Designing a nanobody against Bacteroidota GrpE

The surface this nanobody covers on its target, the nucleotide exchange factor GrpE from Bacteroidota, takes in a helix face, neighbouring strands and several loops. It mixes charged side chains with nonpolar ones.

Target sequence: MIAIINQVFEIQQKLQQRGDTIADRNFKRIYHEFETLGYNVIDPAGRDYKETDTDIEATLSGGLSTGMKITRVLKPIIYQADSGLQPLLVQKGIVIAEGEQK

Starting nanobody sequence: QVQLVESGGGVVQPGRSLRLSCAASGFTFYILFMGWYRQAPGKQRELVARIFARTGVKNYADSVKGRFTISRDNSKNTMYLQMNSLKPEDTAVYYCAAFVTYRSSPPSFYWGQGTQVTVSS

The two are predicted to dock like this:
């Protein structure tokens, strides 16, 4: 399941980078089915980066600076909402963070 | 941070209905999903129903399918549980829960205080 989600996310990112919206409705429906199966897929792009964050692994681009933000997402954050009491983090997001100087 | 306040619990006869409400409030947050959980005396807490905020996808425990309906009012950050055809085995403390995200931090999971539902003849 996780590998399938990652491929869907990557395809969506490639189309978005080209400005191509032909499959937007298909992706909306696919993410709906992931949630039906108990998976919550989160795109953390634009979020403030903190070294203490436990749901991502970041590469810092452009050197050290203040006000670091997640600017590129290579793999999404994935939680499995199971029948238990709390969601289980099953994949950390793989991201690039950049400072305000860019 | 996020505060969850349940209401609508009470004592009812079997076959009757109750509607639970859960209001979410606090400083700037975004809801990923909300849910109702319940804990009967001597039992573990269990999921009753969950609703995902983005898609509206709903999940129900098998024991409540067809009898309970979860819904959300996006304009008020309020979730509801309509409980129809209530049975004595539905007697429990019902808890609201929410999985929320913030612009500046990872998602967090919050519980309400609980509201008692008692179904007895």
């Amino acid at each position: 399941m996780i590998a399938i989600i990652n491929q869907v996310f990557e395809i969506q990112q490639k189309l978005q980078q080209r400005g191509d919206t032909i499959a937007d409705r298909n992706f909306k429906r696919i993410y709906h089915e992931f949630e039906t199966l108990g998976y919550n897929v989160i795109d953390p792009a634009g979020r403030d980066y903190k070294e203490t964050d436990t749901d991502i692994e970041a590469t810092l681009s452009g050197g050290l600076s203040t006000g670091m933000k997640i600017t590129r997402v290579l793999k999404p954050i994935i939680y499995q909402a199971d029948s238990g009491l709390q969601p289980l983090l099953v994949q950390k997001g793989i991201v690039i963070a950049e400072g305000e100087q860019k | 941070q996020v505060q969850l306040v349940e209401s609508g619990g009470g004592v009812v006869q079997p076959g009757r209905s109750l509607r639970l409400s859960c209001a979410a409030s606090g400083f700037t947050f975004y809801i990923l999903f909300m849910g109702w959980y319940r804990q009967a005396p001597g039992k573990q807490r269990e999921l009753v129903a969950r609703i995902f905020a983005r898609t509206g996808v709903k999940n129900y425990a098998d024991s409540v399918k067809g009898r309970f309906t979860i819904s959300r009012d996006n304009s008020k950050n309020t979730m509801y549980l309509q409980m129809n055809s209530l049975k004595p085995e539905d007697t429990a403390v019902y808890y609201c829960a929410a999985f929320v995200t913030y612009r500046s931090s990872p998602p967090s999971f919050y519980w309400g205080q609980g509201t008692q539902v008692t179904v007895s003849s």

All structures and outcomes here are computed, so experiments might tell a different story. Numbering runs sequentially along each chain and follows no antibody scheme.

In the starting model, the binder's CDR2 lays Phe52, Thr55 and Val57 against the target helix around Glu35. In CDR3, Phe99 meets target Tyr79 and Pro87, and the loop's tip lies by target Asp53 and Asp55. Framework residues gather around target Leu85. Each mutant is made from the parent, meaning the best design so far, and compared with it. Residues belong to the binder unless marked as the target's.

1. Q: Should Phe109 to Leu be considered a gain-of-binding mutant? A: No, predicted binding is about neutral, and the parent stays. This CDR3 phenylalanine rests on target Gln86 and Pro87. Leucine keeps only the Gln86 contact, while elsewhere Arg54 settles against target Tyr31. The aromatic ring seems dispensable.

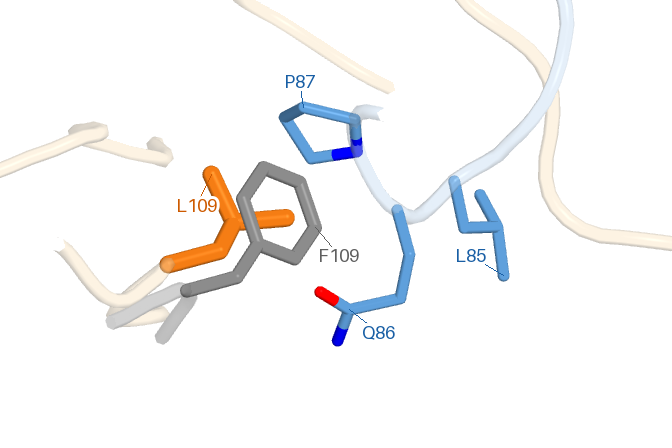
Phe109 to Leu, with the old side chain in gray, the new one in orange, and target Leu85, Gln86 and Pro87 in blue. The close-ups each come from a single predicted structure, whose polar contacts are dashed; the text counts only contacts that most of the models share.

2. Q: How does Phe99 to Ile fare compared with the parent? A: It is predicted to fare far worse. Phe99 lies against target Tyr79 and Pro87, and with isoleucine the binder cannot be placed reliably. Flat rings pack well on tyrosine and proline, and a shorter, branched side chain probably cannot fill that role, hydrophobic though it is.

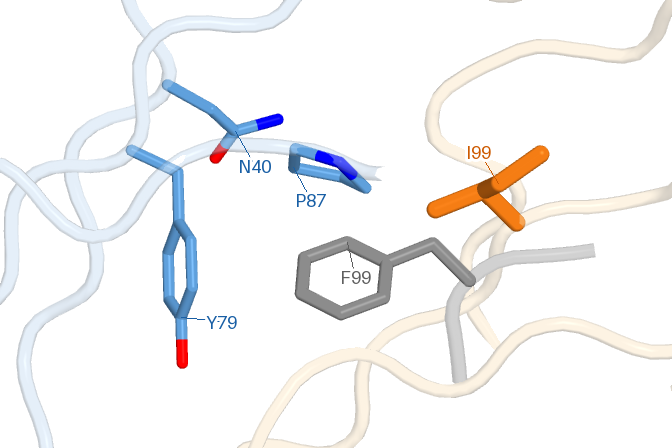
Phe99 to Ile, with target Asn40, Tyr79 and Pro87.

3. Q: Phe99 to Met, Arg103 to His and Pro106 to His: good idea or bad idea for binding? A: Bad idea; predicted binding drops sharply. In the parent's CDR3, Phe99 meets target Tyr79 and Pro87, Arg103 sits near the similarly charged target Lys69, and Pro106 rests on target Asp53 and Asp55. The mutant's pose is too uncertain to read. Losing the Phe99 ring is a likely cause, given mutant 2, but the changes are not separated.

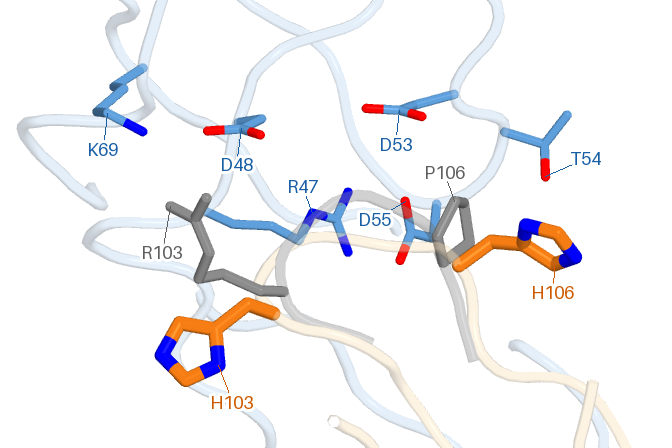
Pro106 to His and Arg103 to His, laid onto the parent's pose, with target Arg47, Asp48, Asp53, Thr54, Asp55 and Lys69.

4. Q: What is the expected effect of Val57 to Asn, Ser104 to Val and Phe109 to Tyr? A: They are expected to diminish binding greatly. In the parent, Val57 touches target His32, Glu35 and Thr36, the Ser104 backbone hydrogen-bonds to target Lys50, and Phe109 covers target Gln86 and Pro87. No dependable arrangement emerges for the mutant, so contacts cannot show which change does the harm.

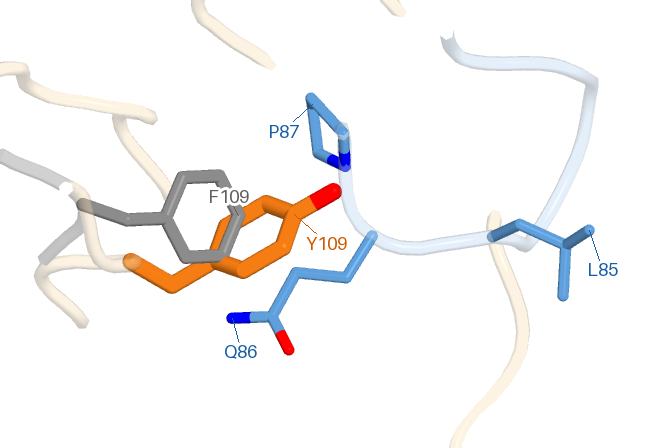
Phe109 to Tyr, with target Leu85, Gln86 and Pro87.

5. Q: What is the binding outcome of Arg103 to Val? A: No meaningful shift is predicted, and the parent stays. Valine removes the positive charge near target Lys69 but only grazes target Gly46, Arg47 and Asp48. Either the repulsion is mild, or relieving it is offset by losing something arginine offers.

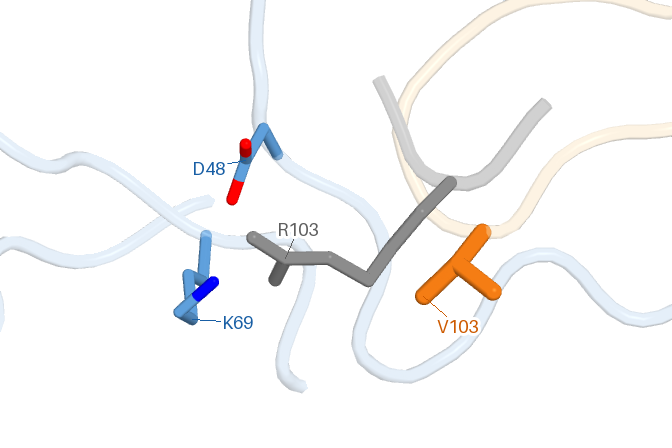
Arg103 to Val, with target Asp48 and Lys69.

6. Q: Do Phe52 to Met, Ser105 to Ala and Pro106 to Ala give a stronger binder, a weaker binder or no change? A: A weaker binder, by prediction. The parent's Phe52 leans on target Glu35, Ser105 brushes target Arg47, and Pro106 sits on target Asp53 and Asp55. The mutant has no trustworthy placement. Giving up an aromatic ring and proline's rigidity may loosen the fit, but no single change can be blamed.

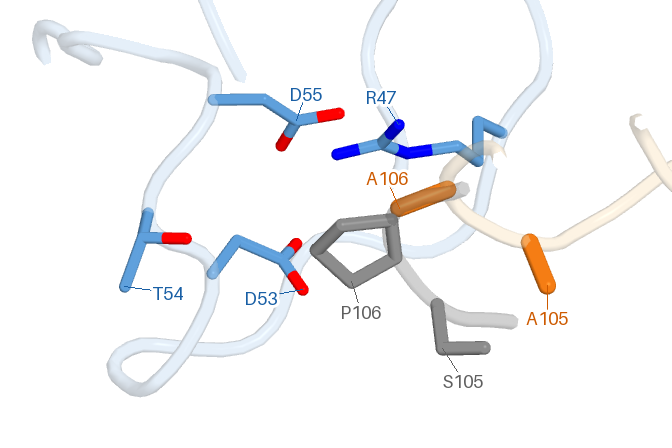
Pro106 to Ala and Ser105 to Ala, with target Arg47, Asp53, Thr54 and Asp55.

7. Q: Should Arg50 to His, Arg54 to Glu and Arg103 to Glu count as a gain of binding? A: No, this mutant is predicted to lose binding. In the parent, Arg50 of CDR2 touches target Ala81 and hydrogen-bonds to its backbone, Arg54 skims target Glu35 and Val41, and Arg103 lies near target Lys69. The new contacts cannot be read with confidence. The swing toward negative charge may suit this site poorly, since it carries several acidic residues.

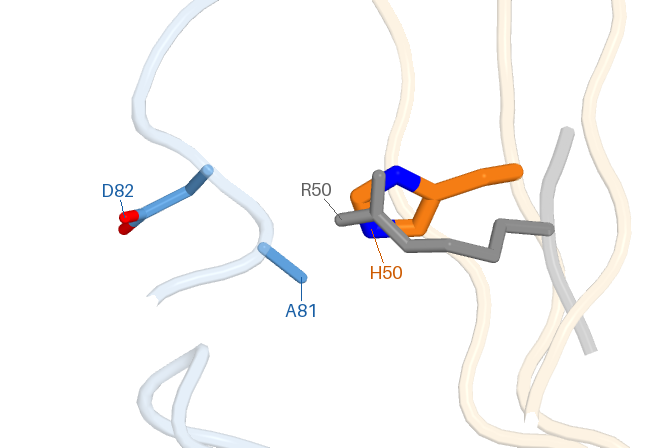
Arg50 to His, with target Ala81 and Asp82.

8. Q: How does Ser105 to Gly fare against the target? A: It fares better in the prediction and becomes the parent. Serine at this CDR3 position hardly reaches target Arg47, whereas glycine makes a backbone hydrogen bond to it. Glycine allows backbone angles that other residues resist, which may let the loop turn closer. The gain comes despite lost hydrogen bonds from Arg50 to target Ala81 and from Ser104 to target Lys50.

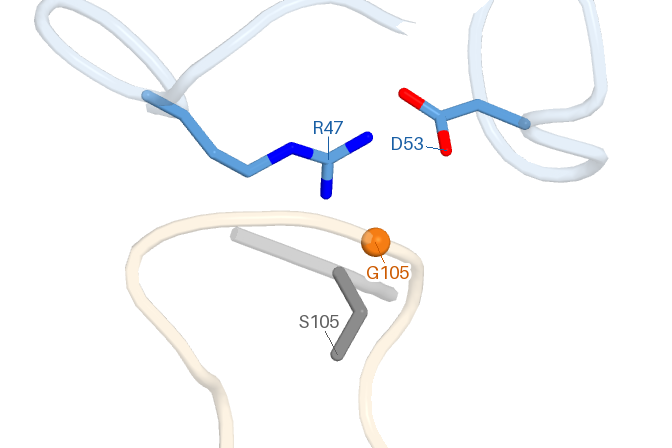
Ser105 to Gly, with target Arg47 and Asp53.

9. Q: Is Phe52 to Arg a good or a bad idea for binding? A: A bad idea; modelled binding drops. In this parent the ring spans target Glu35 and Asn40. Arginine still touches that glutamate and hydrogen-bonds to its backbone, but lets go of the asparagine. Framework Tyr37 also gains a bond to the backbone of target Leu85. The ring's packing seems worth more than the added polar contacts.

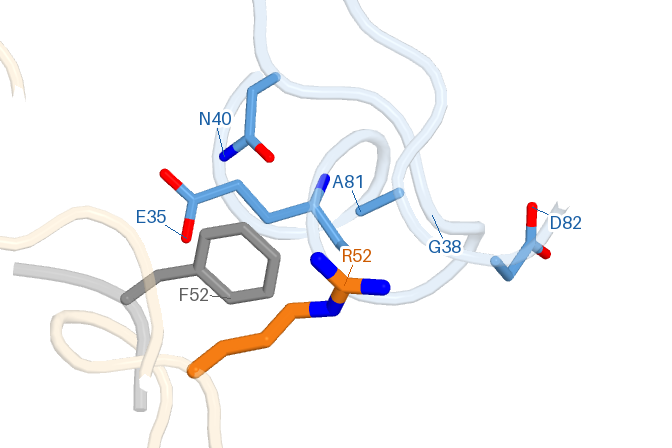
Phe52 to Arg, with target Glu35, Gly38, Asn40, Ala81 and Asp82.

10. Q: What effect on binding is expected from Pro106 to Lys? A: It is expected to diminish binding. Proline sits against target Asp53 and Asp55. Lysine keeps the latter contact and hydrogen-bonds to target Thr54, but forms no salt bridge. Arg50 regains its bond to target Ala81, while Gly105 loses its bond to target Arg47. Proline may hold the loop in a shape that helps its neighbour.

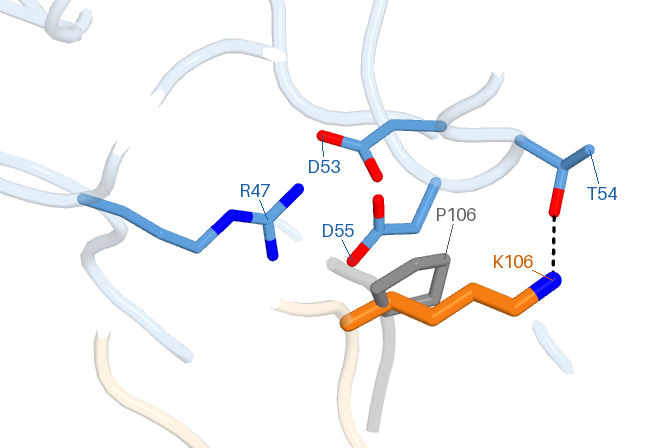
Pro106 to Lys, with target Arg47, Asp53, Thr54 and Asp55.

11. Q: What is the outcome of Leu32 to Asn, Tyr102 to Phe and Phe109 to Leu? A: A predicted improvement, and all three changes pass into the new parent. Each position keeps its partners: residue 32 in CDR1 lies on target Ile42, residue 102 in CDR3 grazes target Arg47, and residue 109 meets target Gln86 and Pro87. Elsewhere, Arg50 trades a salt bridge with target Asp82 for a hydrogen bond to the backbone of target Ala81. These contacts do not clearly explain the gain, and no one change can take the credit.

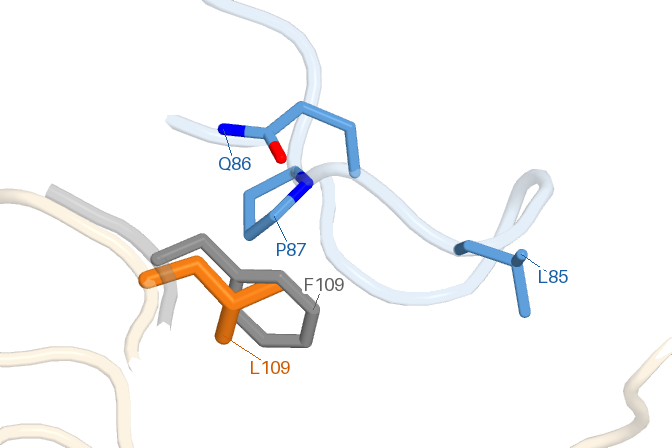
Phe109 to Leu, with target Leu85, Gln86 and Pro87.

12. Q: Is Val100 to Ala a gain-of-binding mutant? A: No, it loses binding in the model. Neither side chain at this CDR3 position holds a lasting contact with the target. Yet Arg103 loses its backbone bond with target Asp48, Leu109 leaves target Pro87, and Trp111 leaves target Leu85, although Pro106 picks up target Asp53. Valine probably supports the loop from within.

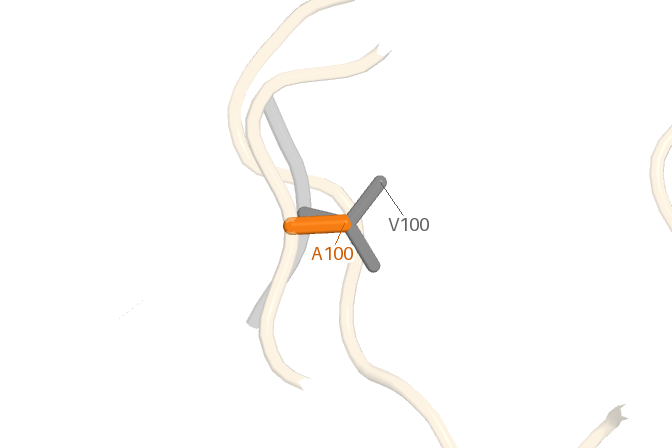
Val100 to Ala, with no target residue near enough to draw.

13. Q: How does Arg54 to Gly compare with the parent? A: It is predicted to fare worse. In this parent, Arg54 of CDR2 lies against target Tyr31, and glycine has no stable contact to replace that. Arginine's long chain and flat charged end suit an aromatic neighbour, so the lost packing is a plausible cause. Glycine may also slacken the loop.

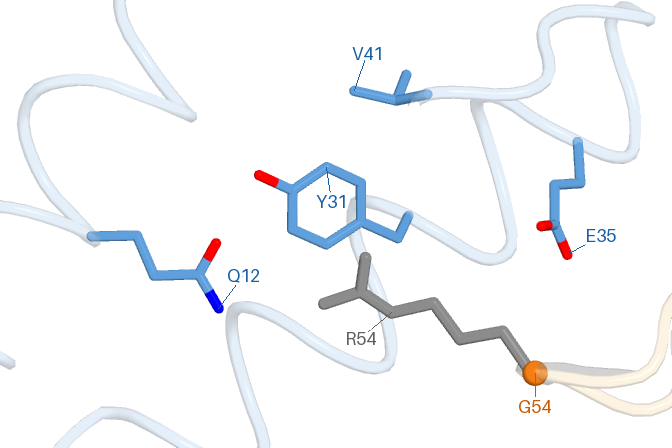
Arg54 to Gly, with target Gln12, Tyr31, Glu35 and Val41.

14. Q: Val57 to Tyr, Ser104 to Phe and Gly105 to Glu: good idea or bad? A: Bad idea; computed binding drops. Tyrosine touches target His32, Glu35 and Thr36, just as valine does. Phe104 stays on target Asp48 and adds a backbone bond to target Lys50. Glu105 only brushes target Arg47 and Lys50, giving up glycine's backbone bond. Pro106 gains target Asp53 and Phe52 loses target Asn40. Losing the glycine is a reasonable suspect, though the bulkier aromatic residues may contribute.

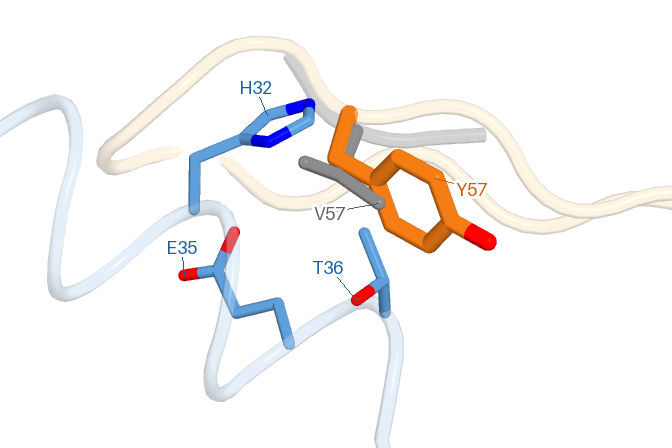
Val57 to Tyr, with target His32, Glu35 and Thr36.

15. Q: What is Ser104 to Tyr expected to do? A: It is expected to diminish binding. Serine nestles against target Asp48, while the much larger tyrosine makes only glancing contact with target Arg47 and Asp48. Tyrosine seems to fit this stretch of CDR3 less well. Size alone does not explain the lost packing, since phenylalanine keeps it in mutant 14.

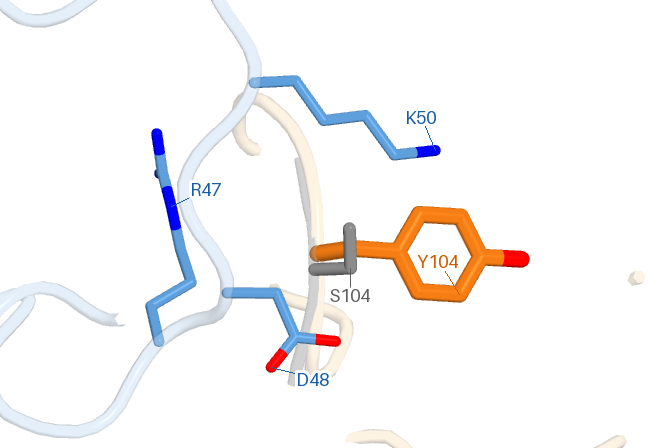
Ser104 to Tyr, with target Arg47, Asp48 and Lys50.

16. Q: Which bin suits Thr55 to Leu: stronger binder, weaker binder or no change? A: No change is predicted, and the parent stays. Threonine touches target Tyr31, His32 and Glu35 and hydrogen-bonds to the glutamate. Leucine loses the bond, keeps the packing and reaches target Lys28. Asn32 also gains target Asn40, and Phe52 gains target Gly38. Wider packing may make up for the missing hydroxyl.

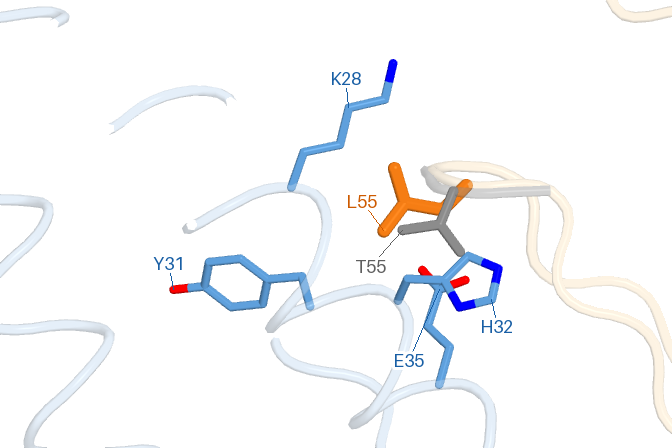
Thr55 to Leu, with target Lys28, Tyr31, His32 and Glu35.

17. Q: What is the binding outcome of Thr55 to Ser? A: No meaningful shift in the prediction, so threonine remains. Serine keeps the hydrogen bond to target Glu35 but packs only against target His32. Read alongside leucine, this suggests that either a hydroxyl or a broader nonpolar surface serves here.

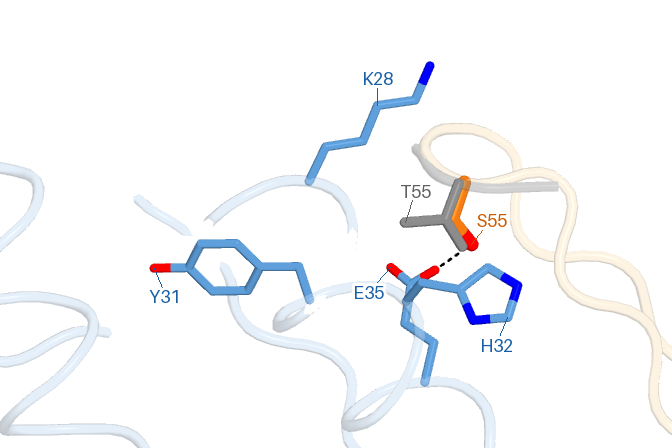
Thr55 to Ser, with target Lys28, Tyr31, His32 and Glu35.

18. Q: Does Val57 to Ala make a stronger binder, a weaker binder or no change? A: A far stronger binder, by prediction, and it becomes the parent. Alanine keeps valine's contacts with target His32 and Glu35 and gives up target Thr36. Binder Asn59 now hydrogen-bonds to the backbone of that threonine, and Thr55 reaches target Lys28. The smaller side chain probably lets CDR2 settle closer to the helix. The poorer results with asparagine and tyrosine fit this reading, though both come with other changes.

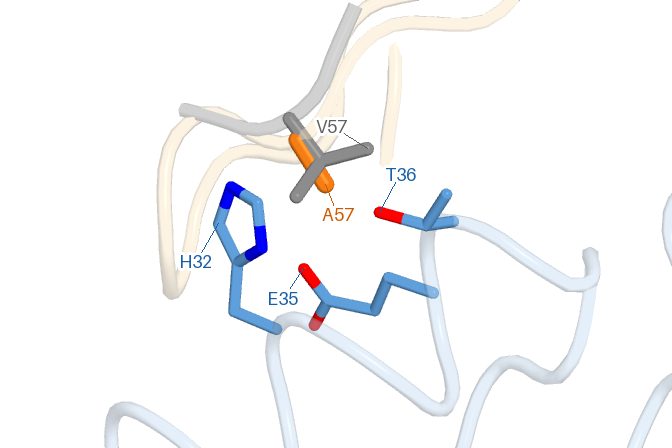
Val57 to Ala, with target His32, Glu35 and Thr36.

The best design overall is mutant 18, which carries Leu32 to Asn, Val57 to Ala, Tyr102 to Phe, Ser105 to Gly and Phe109 to Leu. It is predicted to bind far better than the starting nanobody, and its interface is modelled with confidence.

Final sequence: QVQLVESGGGVVQPGRSLRLSCAASGFTFYINFMGWYRQAPGKQRELVARIFARTGAKNYADSVKGRFTISRDNSKNTMYLQMNSLKPEDTAVYYCAAFVTFRSGPPSLYWGQGTQVTVSS

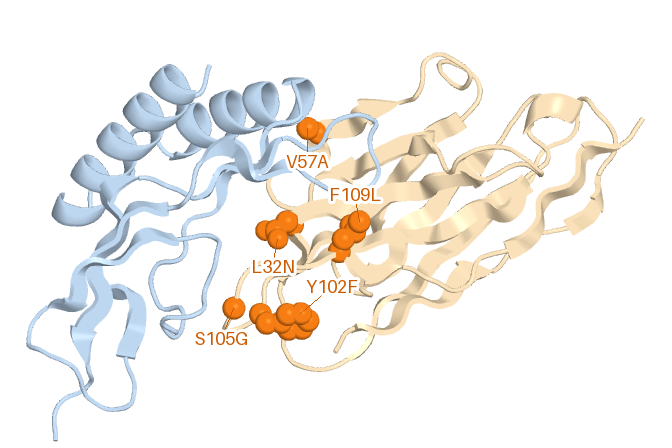
The whole final complex, with the target in pale blue, the binder in pale orange and the side chains that differ from the start as orange spheres.

Along the target helix, the predictions favor a close-fitting CDR2. That means a small alanine at 57, a phenylalanine ring at 52 over target Glu35 and Asn40, and arginine at 54 against target Tyr31. Position 55 accepts threonine, serine or leucine about equally.

At target Tyr79 and Pro87 they favor the aromatic Phe99, while nearby position 109 takes leucine or phenylalanine. Phe33 and Arg50 cover target Ala81, Asn32 and Pro107 meet target Ile42, and framework Tyr37, Arg45 and Trp111 surround target Leu85, though none of these positions is tested alone.

Against the target's charged loop, from Arg47 to Asp55, the predictions appear to favor CDR3 shape over charge matching: glycine at 105 for its backbone bond, proline at 106, serine at 104 and a supporting valine at 100. They disfavor removing the rings at 52 and 99, trimming Arg54 or Val100, placing tyrosine at 104 or lysine at 106, and crowding the helix at 57.